Antibody edits against a bacterial cupin

A stretch of protein rich in small and aliphatic residues poses an awkward chemical problem: its side chains offer little to grip, while its polar backbone is costly to bury without hydrogen-bond partners. The starting antibody Fv faced such a stretch on an (S)-ureidoglycine aminohydrolase cupin domain-containing protein from Pseudomonadota. All structures here were modelled, and every gain, loss or unchanged result was a computed estimate rather than a measurement.

Target sequence: MSIANIMVYGQKLPAVEESRPDATKIIAGDPLQRTWNYYESSDGKLYSGIWEAEPGTWRINYDEAEYCIILEGQSRLTDEHGAVLELRPGSAIFIPPGFKGTWEVVTRTRKHYVIYL

Starting Fv: VH: QVQLQQSGAELMKPGASVKISCKATGYTITDYRTEWVKQRPGHGLEWIGEIFPEDGFTNYNEKFKGKATFTADTSSNTAYMQLSSLTSEDSAVYYCARFDIKDKFAIDYWGQGTSVTVSS VL: DIKMTQSPSSMYASLGERVTITCKASQDISGVVSWFQQKPGKSPKTLIYRASNLFDGVPSRFSGSGSGQDYSLTISSLEYEDMGIYYCLQNFRLPMTFGSGTKLEIK

Predicted starting complex, target first:
Amino acid sequence: MSIANIMVYGQKLPAVEESRPDATKIIAGDPLQRTWNYYESSDGKLYSGIWEAEPGTWRINYDEAEYCIILEGQSRLTDEHGAVLELRPGSAIFIPPGFKGTWEVVTRTRKHYVIYL
Amino acid sequence: QVQLQQSGAELMKPGASVKISCKATGYTITDYRTEWVKQRPGHGLEWIGEIFPEDGFTNYNEKFKGKATFTADTSSNTAYMQLSSLTSEDSAVYYCARFDIKDKFAIDYWGQGTSVTVSS
Amino acid sequence: DIKMTQSPSSMYASLGERVTITCKASQDISGVVSWFQQKPGKSPKTLIYRASNLFDGVPSRFSGSGSGQDYSLTISSLEYEDMGIYYCLQNFRLPMTFGSGTKLEIK
Repeated sequence: MSIANIMVYGQKLPAVEESRPDATKIIAGDPLQRTWNYYESSDGKLYSGIWEAEPGTWRINYDEAEYCIILEGQSRLTDEHGAVLELRPGSAIFIPPGFKGTWEVVTRTRKHYVIYL
Repeated sequence: QVQLQQSGAELMKPGASVKISCKATGYTITDYRTEWVKQRPGHGLEWIGEIFPEDGFTNYNEKFKGKATFTADTSSNTAYMQLSSLTSEDSAVYYCARFDIKDKFAIDYWGQGTSVTVSS
Repeated sequence: DIKMTQSPSSMYASLGERVTITCKASQDISGVVSWFQQKPGKSPKTLIYRASNLFDGVPSRFSGSGSGQDYSLTISSLEYEDMGIYYCLQNFRLPMTFGSGTKLEIK
């Protein structure tokens, strides 16, 4: 294992995967997502990469844990009680398992993520 | 065929509450969103909000929070909107509409409308 | 909130005439727009979804176009049954917002 095996996000991009949130969860917009997944653990539980989404709003229910940092754009998280967390470039957050609410992409948002299932 | 049948016209006094029903036939309401829309005479259309009947999730236009409350009864395949603390500003025709989540991502069918008149 | 500016507010047109109604959104809505027709005394009826897709049973003389902030509904050859009020609606960002309507009258 050497420096050549260390992943530098933004370099040697893996294949992009385009998707949308589950159609039954989309509230508004057309939130096309792009994912460049750099790492998947051998047990399939740990994922890390770059995610980007176009404006839209969808319902979320995290069974996983996620650390992410916002690099570009604006988004909002809203919980089941209506409380809002604004996300901007430099926002670093940990979303615990069991979080339920909505994700709004206000302007095209890019984040680096680490997800544990 | 898909049909949304709304309850009949209501003549109400100020301060009262009214509950409008929207009975669906030709589809199961838990597979769709139900939208509520207000139309006053000479005015356009205003989106009040929506319900996801499968689990009761709702979105309200901020303008109507505290005014409108959405519920659904999946066993009767019926959605409801309650308007509280009625004023003359609430006199309007109210529509329910089906939102197709799966392929159109749009309102596809409308109820016939329910006229609510609030006496002054 | 996204404002939908609809033009014209009303118009007269002759049978067989090409009619165009426009909506301008206050920001890019990426084609997430629908068009509705409301005939006098009736509920609205869906014509177009996602900017350009014709809803089932709607005559082919109706079409929708546009991108970004600018959207149009066109009737290629006006018929008597087309009289009514036309509305656009965006579902790009909540709250959903309608245009103010275009009343189409036939001369």

Binder residues carry H: for the heavy chain or L: for the light chain, and target residues have no prefix. Numbering is sequential along each chain. The site centred on a short helix, A23 to K25, and the following loop, I26 to D30, with P55 and the strand residues R59, T102 and V106 nearby. Each design was made from the best so far, called the parent.

1. The first design combined H:F52W/H:F105R. In CDR-H2, H:F52 had rested against R59, while H:F105 in CDR-H3 had covered I26, I27 and A28. The modelled interaction got stronger, and this design became the parent. The tryptophan kept R59 and also reached T24 through I27. The arginine exchanged the old hydrophobic contacts for a salt bridge with D30, though it lay near the like-charged R20. The broader ring and the new ion pair were both plausible contributors, but their effects could not be separated.

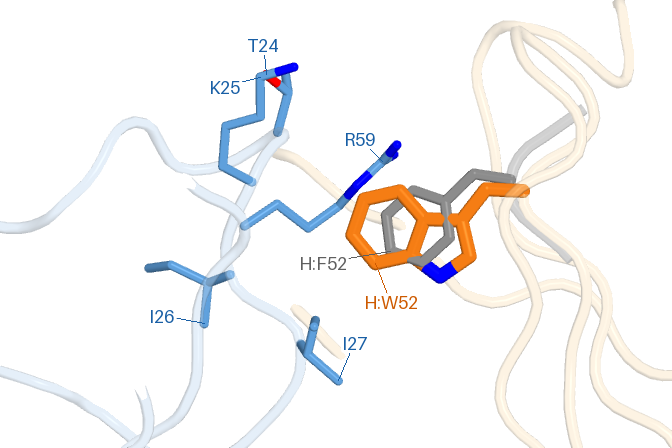
H:F52W beside T24, K25, I26, I27 and R59, with the old side chain in gray, the new one in orange and target residues in blue. Each close-up shows one of several predicted models, with close polar atoms joined by dashes; the text counts only contacts that most of the models share.

2. L:F92G removed a CDR-L3 ring that lay against P55, at a position whose backbone hydrogen-bonded to that of G29. The edit was predicted to be advantageous and was carried forward. Glycine kept the backbone bond and gave up P55, while neighbouring L:R93 gained a hydrogen bond to the V106 backbone. H:R105 moved away from both R20 and D30. The loop may have settled differently, although the contacts did not establish why the design improved.

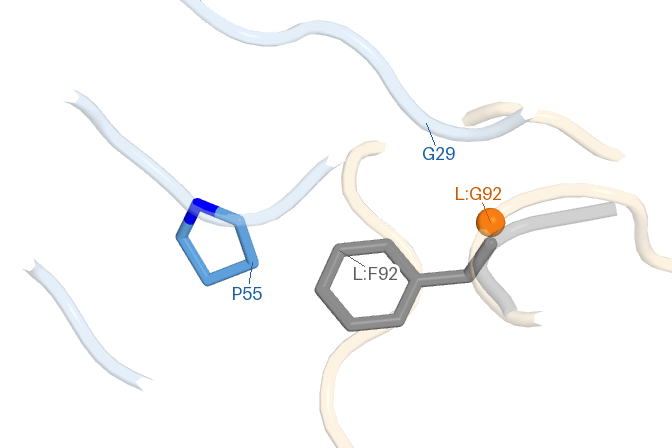
L:F92G with target residues G29 and P55.

3. L:N91E/L:L94F altered CDR-L3 on either side of that glycine. L:N91 had hydrogen-bonded to the I27 backbone, touched A28 and made a backbone-to-backbone bond with G29; L:L94 had leaned on I27 and A28. The pair scored below the parent. Glutamate retained only the G29 bond and phenylalanine only the I27 contact, and a new salt bridge from L:R50 to D30 did not compensate. A poorer fit around A28 was a possible cause, but neither edit could be blamed individually.

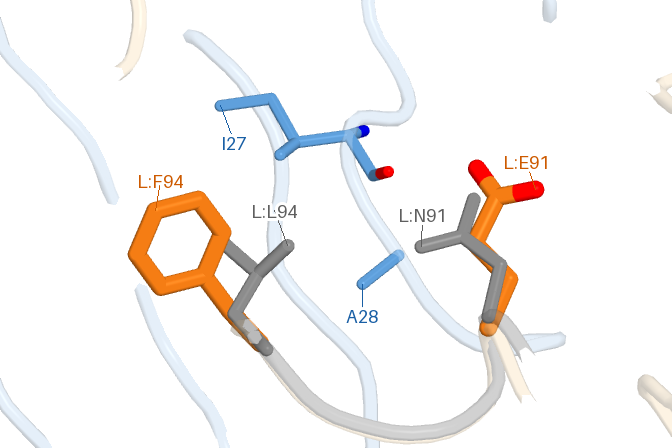
L:N91E/L:L94F with target residues I27 and A28.

4. H:R33I replaced the CDR-H1 arginine that hydrogen-bonded to the backbone of I26 and I27. The modelled interaction got weaker, and the parent was kept. Isoleucine found no steady contact with the target. Although I26 and I27 have hydrophobic side chains, this position faced their main chain, and a shorter, nonpolar residue presumably left those carbonyls without a donor.

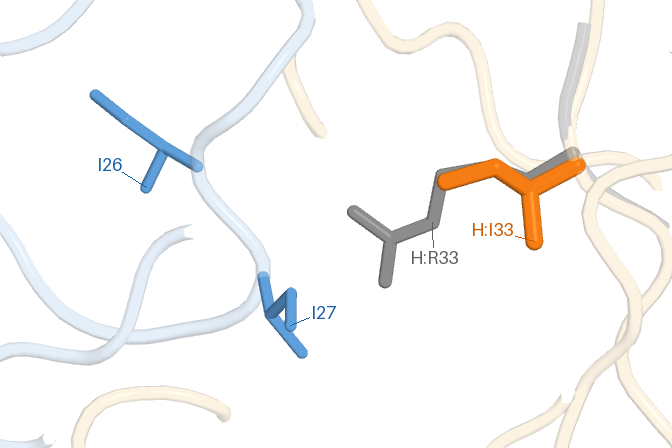
H:R33I with target residues I26 and I27.

5. In CDR-L3, L:R93 lay against P55 and hydrogen-bonded to the V106 backbone. The design carrying L:R93I was inferior by the score. Isoleucine made no lasting contact with the target. The lost bond may have mattered, but so may the placing of a branched, nonpolar side chain where it found nothing to bury against.

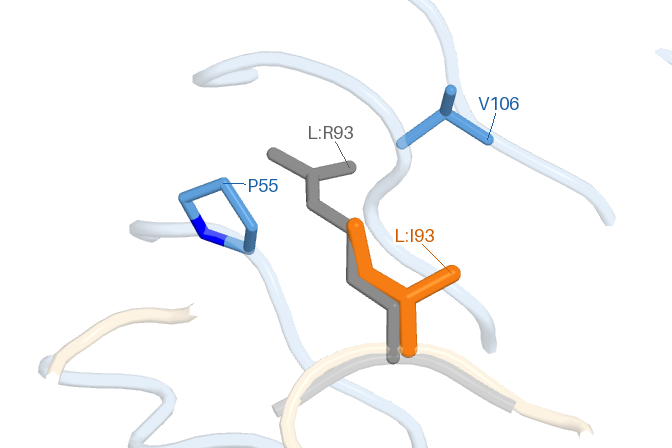
L:R93I with target residues P55 and V106.

6. L:N91G stripped away the side chain that bonded to the I27 backbone and touched A28. It was predicted to be tolerated, with no clear change, so the parent stayed. The backbone bond with G29 survived, H:R105 regained its salt bridge with D30, and H:F57 lost touch with T102. The asparagine side chain therefore seemed dispensable. This suggested that design 3 had suffered from the glutamate, the phenylalanine or both, more than from losing the amide.

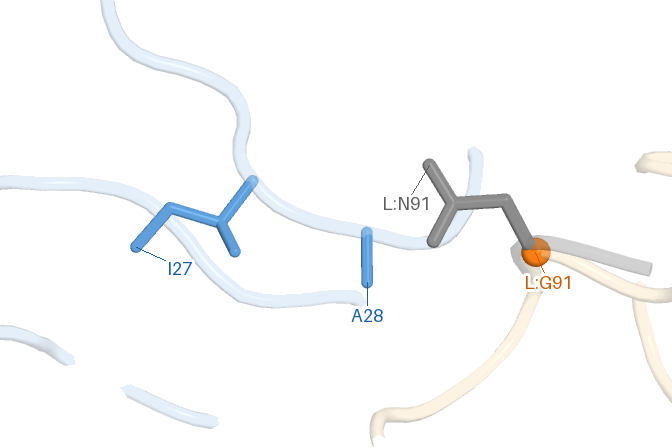
L:N91G with target residues I27 and A28.

7. L:S30Y put a large aromatic residue in CDR-L1, where serine had only grazed D30. The edit was predicted to be damaging and was dropped. Tyrosine did reach P55, and no contact was lost elsewhere, so the contacts left the decline unexplained.

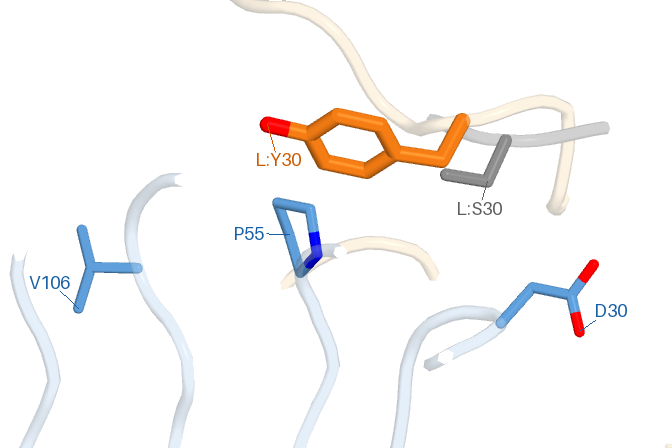
L:S30Y with target residues D30, P55 and V106.

8. H:W52E exchanged the ring lying across T24, K25, I27 and R59 for an acid. This design scored level with the parent and did not replace it. Glutamate touched only R59, but formed a salt bridge with it, while H:R33 traded its hydrogen bond to I27 for side-chain packing. Charge pairing apparently made up for the lost surface, giving this position two workable chemistries.

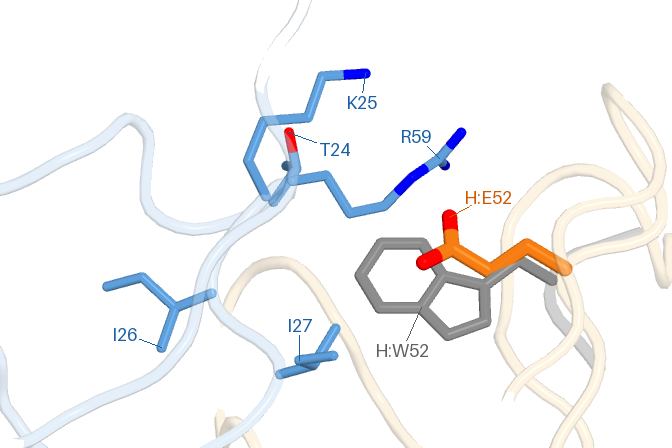
H:W52E with target residues T24, K25, I26, I27 and R59.

9. H:I101R changed a CDR-H3 residue that had only brushed A23 and T24. The design was superior by the score and became the new parent. Arginine lay against T24 and hydrogen-bonded to its backbone, and H:R33 regained packing against I27. Carbonyls near the end of a short helix often lack partners, and a long, flexible donor probably reached one that isoleucine could not satisfy.

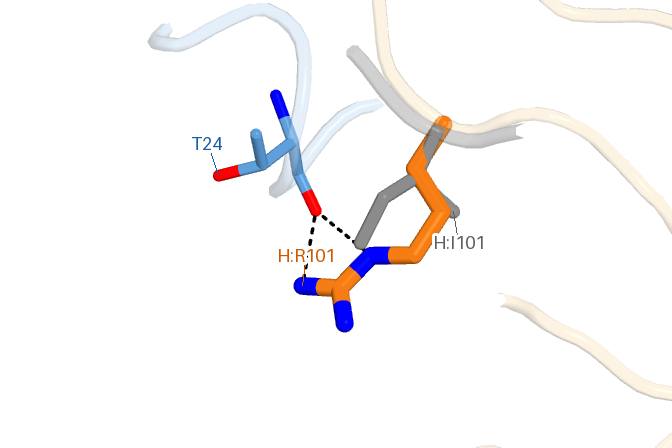
H:I101R with target residue T24.

10. H:F57Q/L:R93Y changed both chains. The CDR-H2 phenylalanine had sat against I27, R59 and T102, and L:R93 had bonded to the V106 backbone. The modelled interaction got much weaker. Glutamine touched and hydrogen-bonded to R59 but lost I27 and T102, and H:R101 now lay near the like-charged R59. Tyrosine kept a bond to the V106 backbone and added packing against P55 and V106. Losing the H:F57 ring was thus the likelier cause, though the paired edits left that unproven.

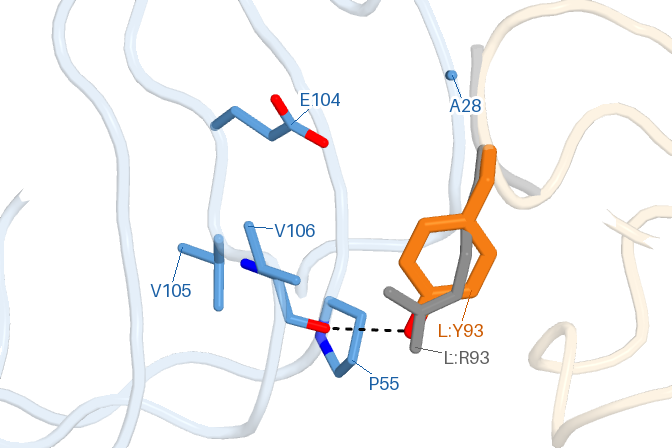
L:R93Y with target residues A28, P55, E104, V105 and V106.

11. H:F57E/L:S30N again replaced the ring that met I27, R59 and T102, together with the serine that skimmed D30 and P55. The design scored far below the parent. Glutamate lost the ring's contacts and sat near the like-charged E80, while asparagine bonded to the D30 backbone. H:W52 lost K25, and L:R93 left V106 to pair with E104, close to R76. Neither edit was tested alone, but a large drop with each polar replacement of H:F57 pointed to a need for hydrophobic packing there.

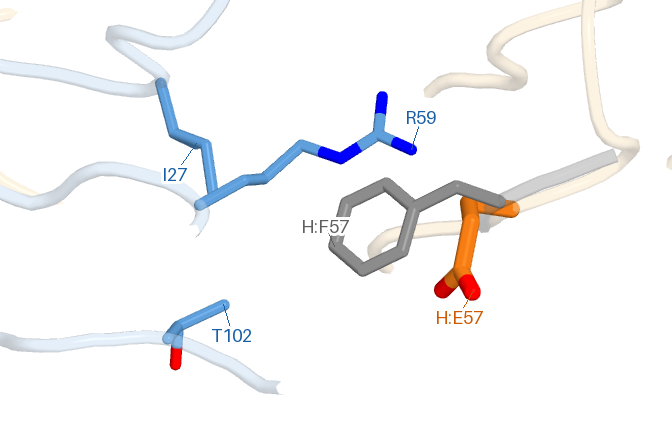
H:F57E with target residues I27, R59 and T102.

12. L:G92R added a long cationic side chain where glycine contributed just its backbone bond with G29. This was predicted to be damaging. Arginine kept that bond and reached P55, but L:R93 lost its bond to V106 and approached R76. H:R105 paired with D30 while again lying near R20. Extra positive charge beside L:R93 may have pushed the loop into a less favourable arrangement.

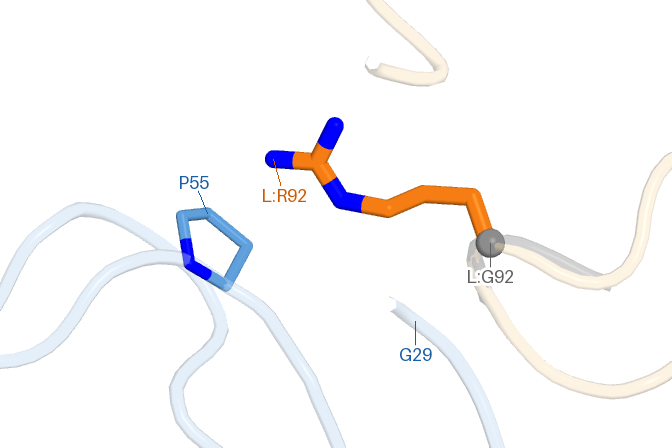
L:G92R with target residues G29 and P55.

13. L:G92F restored the original ring in place of the glycine bonded to G29, now in a parent containing H:R101. The score was essentially unchanged, and glycine was retained. Phenylalanine kept the backbone bond and touched P55, and H:R105 paired with D30. Bulk alone therefore seemed not to explain the arginine result. The advantage of glycine in design 2 was either dependent on its background or less secure than it had looked.

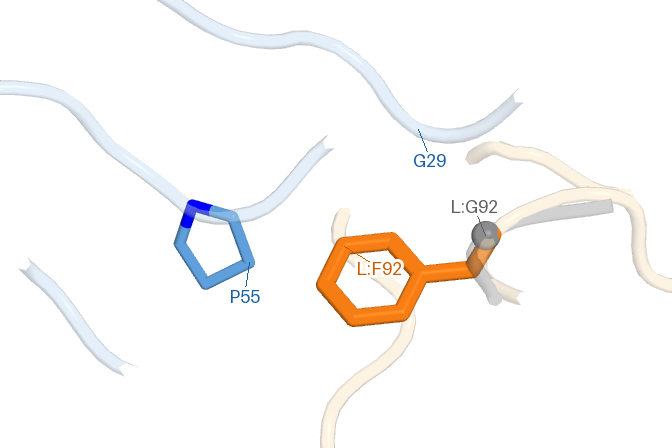
L:G92F with target residues G29 and P55.

14. L:R93S shortened the arginine that bonded to the V106 backbone. It was predicted to be tolerated, without improving on the parent. Serine made only glancing contact with A28 and E104, so the V106 bond appeared optional. Since isoleucine had also lost that bond and fared worse, its nonpolar, branched shape became the more plausible problem in design 5.

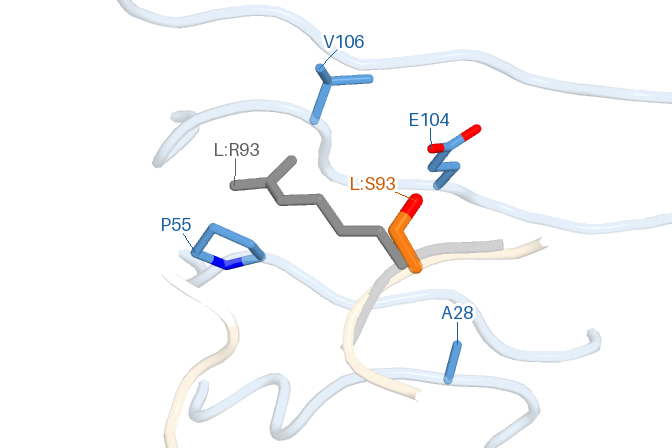
L:R93S with target residues A28, P55, E104 and V106.

15. L:V32L lengthened the CDR-L1 side chain that rested against G29. The design was inferior by the score. Leucine still touched G29, but L:N91 lost its contacts with I27 and A28, while H:R105 engaged G29 and D30. Because those asparagine contacts had been expendable in design 6, the likelier explanation was that leucine crowded the close approach to the target loop.

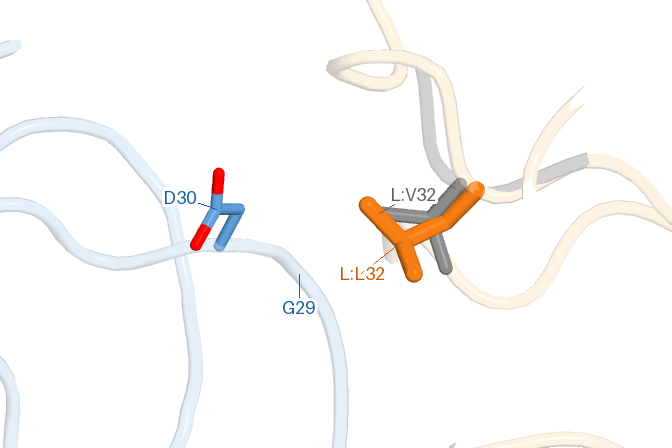
L:V32L with target residues G29 and D30.

The best design overall was design 9, carrying H:F52W/H:I101R/H:F105R/L:F92G. It scored far above the start, and its interface was predicted with confidence.

Final Fv: VH: QVQLQQSGAELMKPGASVKISCKATGYTITDYRTEWVKQRPGHGLEWIGEIWPEDGFTNYNEKFKGKATFTADTSSNTAYMQLSSLTSEDSAVYYCARFDRKDKRAIDYWGQGTSVTVSS VL: DIKMTQSPSSMYASLGERVTITCKASQDISGVVSWFQQKPGKSPKTLIYRASNLFDGVPSRFSGSGSGQDYSLTISSLEYEDMGIYYCLQNGRLPMTFGSGTKLEIK

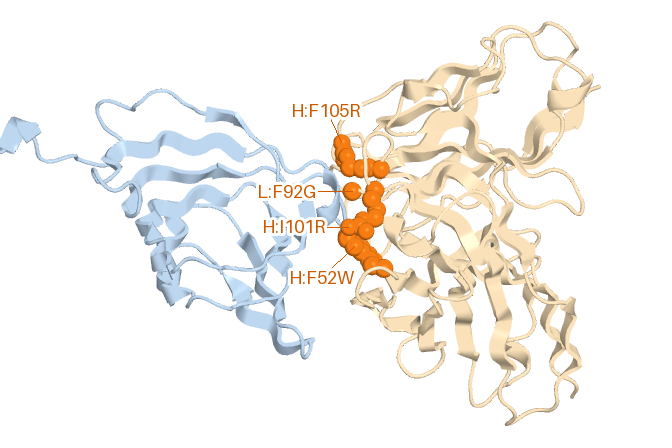
The whole final complex, with the target in pale blue, the binder in pale orange and side chains that differ from the start as orange spheres.

The predictions favoured a binder that satisfied the exposed backbone from T24 to G29 and packed around I27. That meant long hydrogen-bond donors at H:33 and H:101, both arginines here, and a CDR-L3 backbone bonded to G29 through L:91 and L:92. An aromatic residue at H:57, against I27, R59 and T102, also appeared important, though that evidence came from paired edits. H:D55 paired with R59 throughout and was never varied, while H:52 accepted either tryptophan or glutamate. Valine suited L:32, and leucine at L:94 covered I27 and A28.

Other positions were more permissive: asparagine or glycine served at L:91, glycine or phenylalanine at L:92, and arginine or serine at L:93. H:R105 had no steady target contact in the final model, so its own value remained uncertain. The predictions argued against isoleucine at H:33 or L:93, polar replacements at H:57, arginine at L:92, and extra bulk in the form of tyrosine at L:30 or leucine at L:32. Reaching P55 was not in itself rewarded.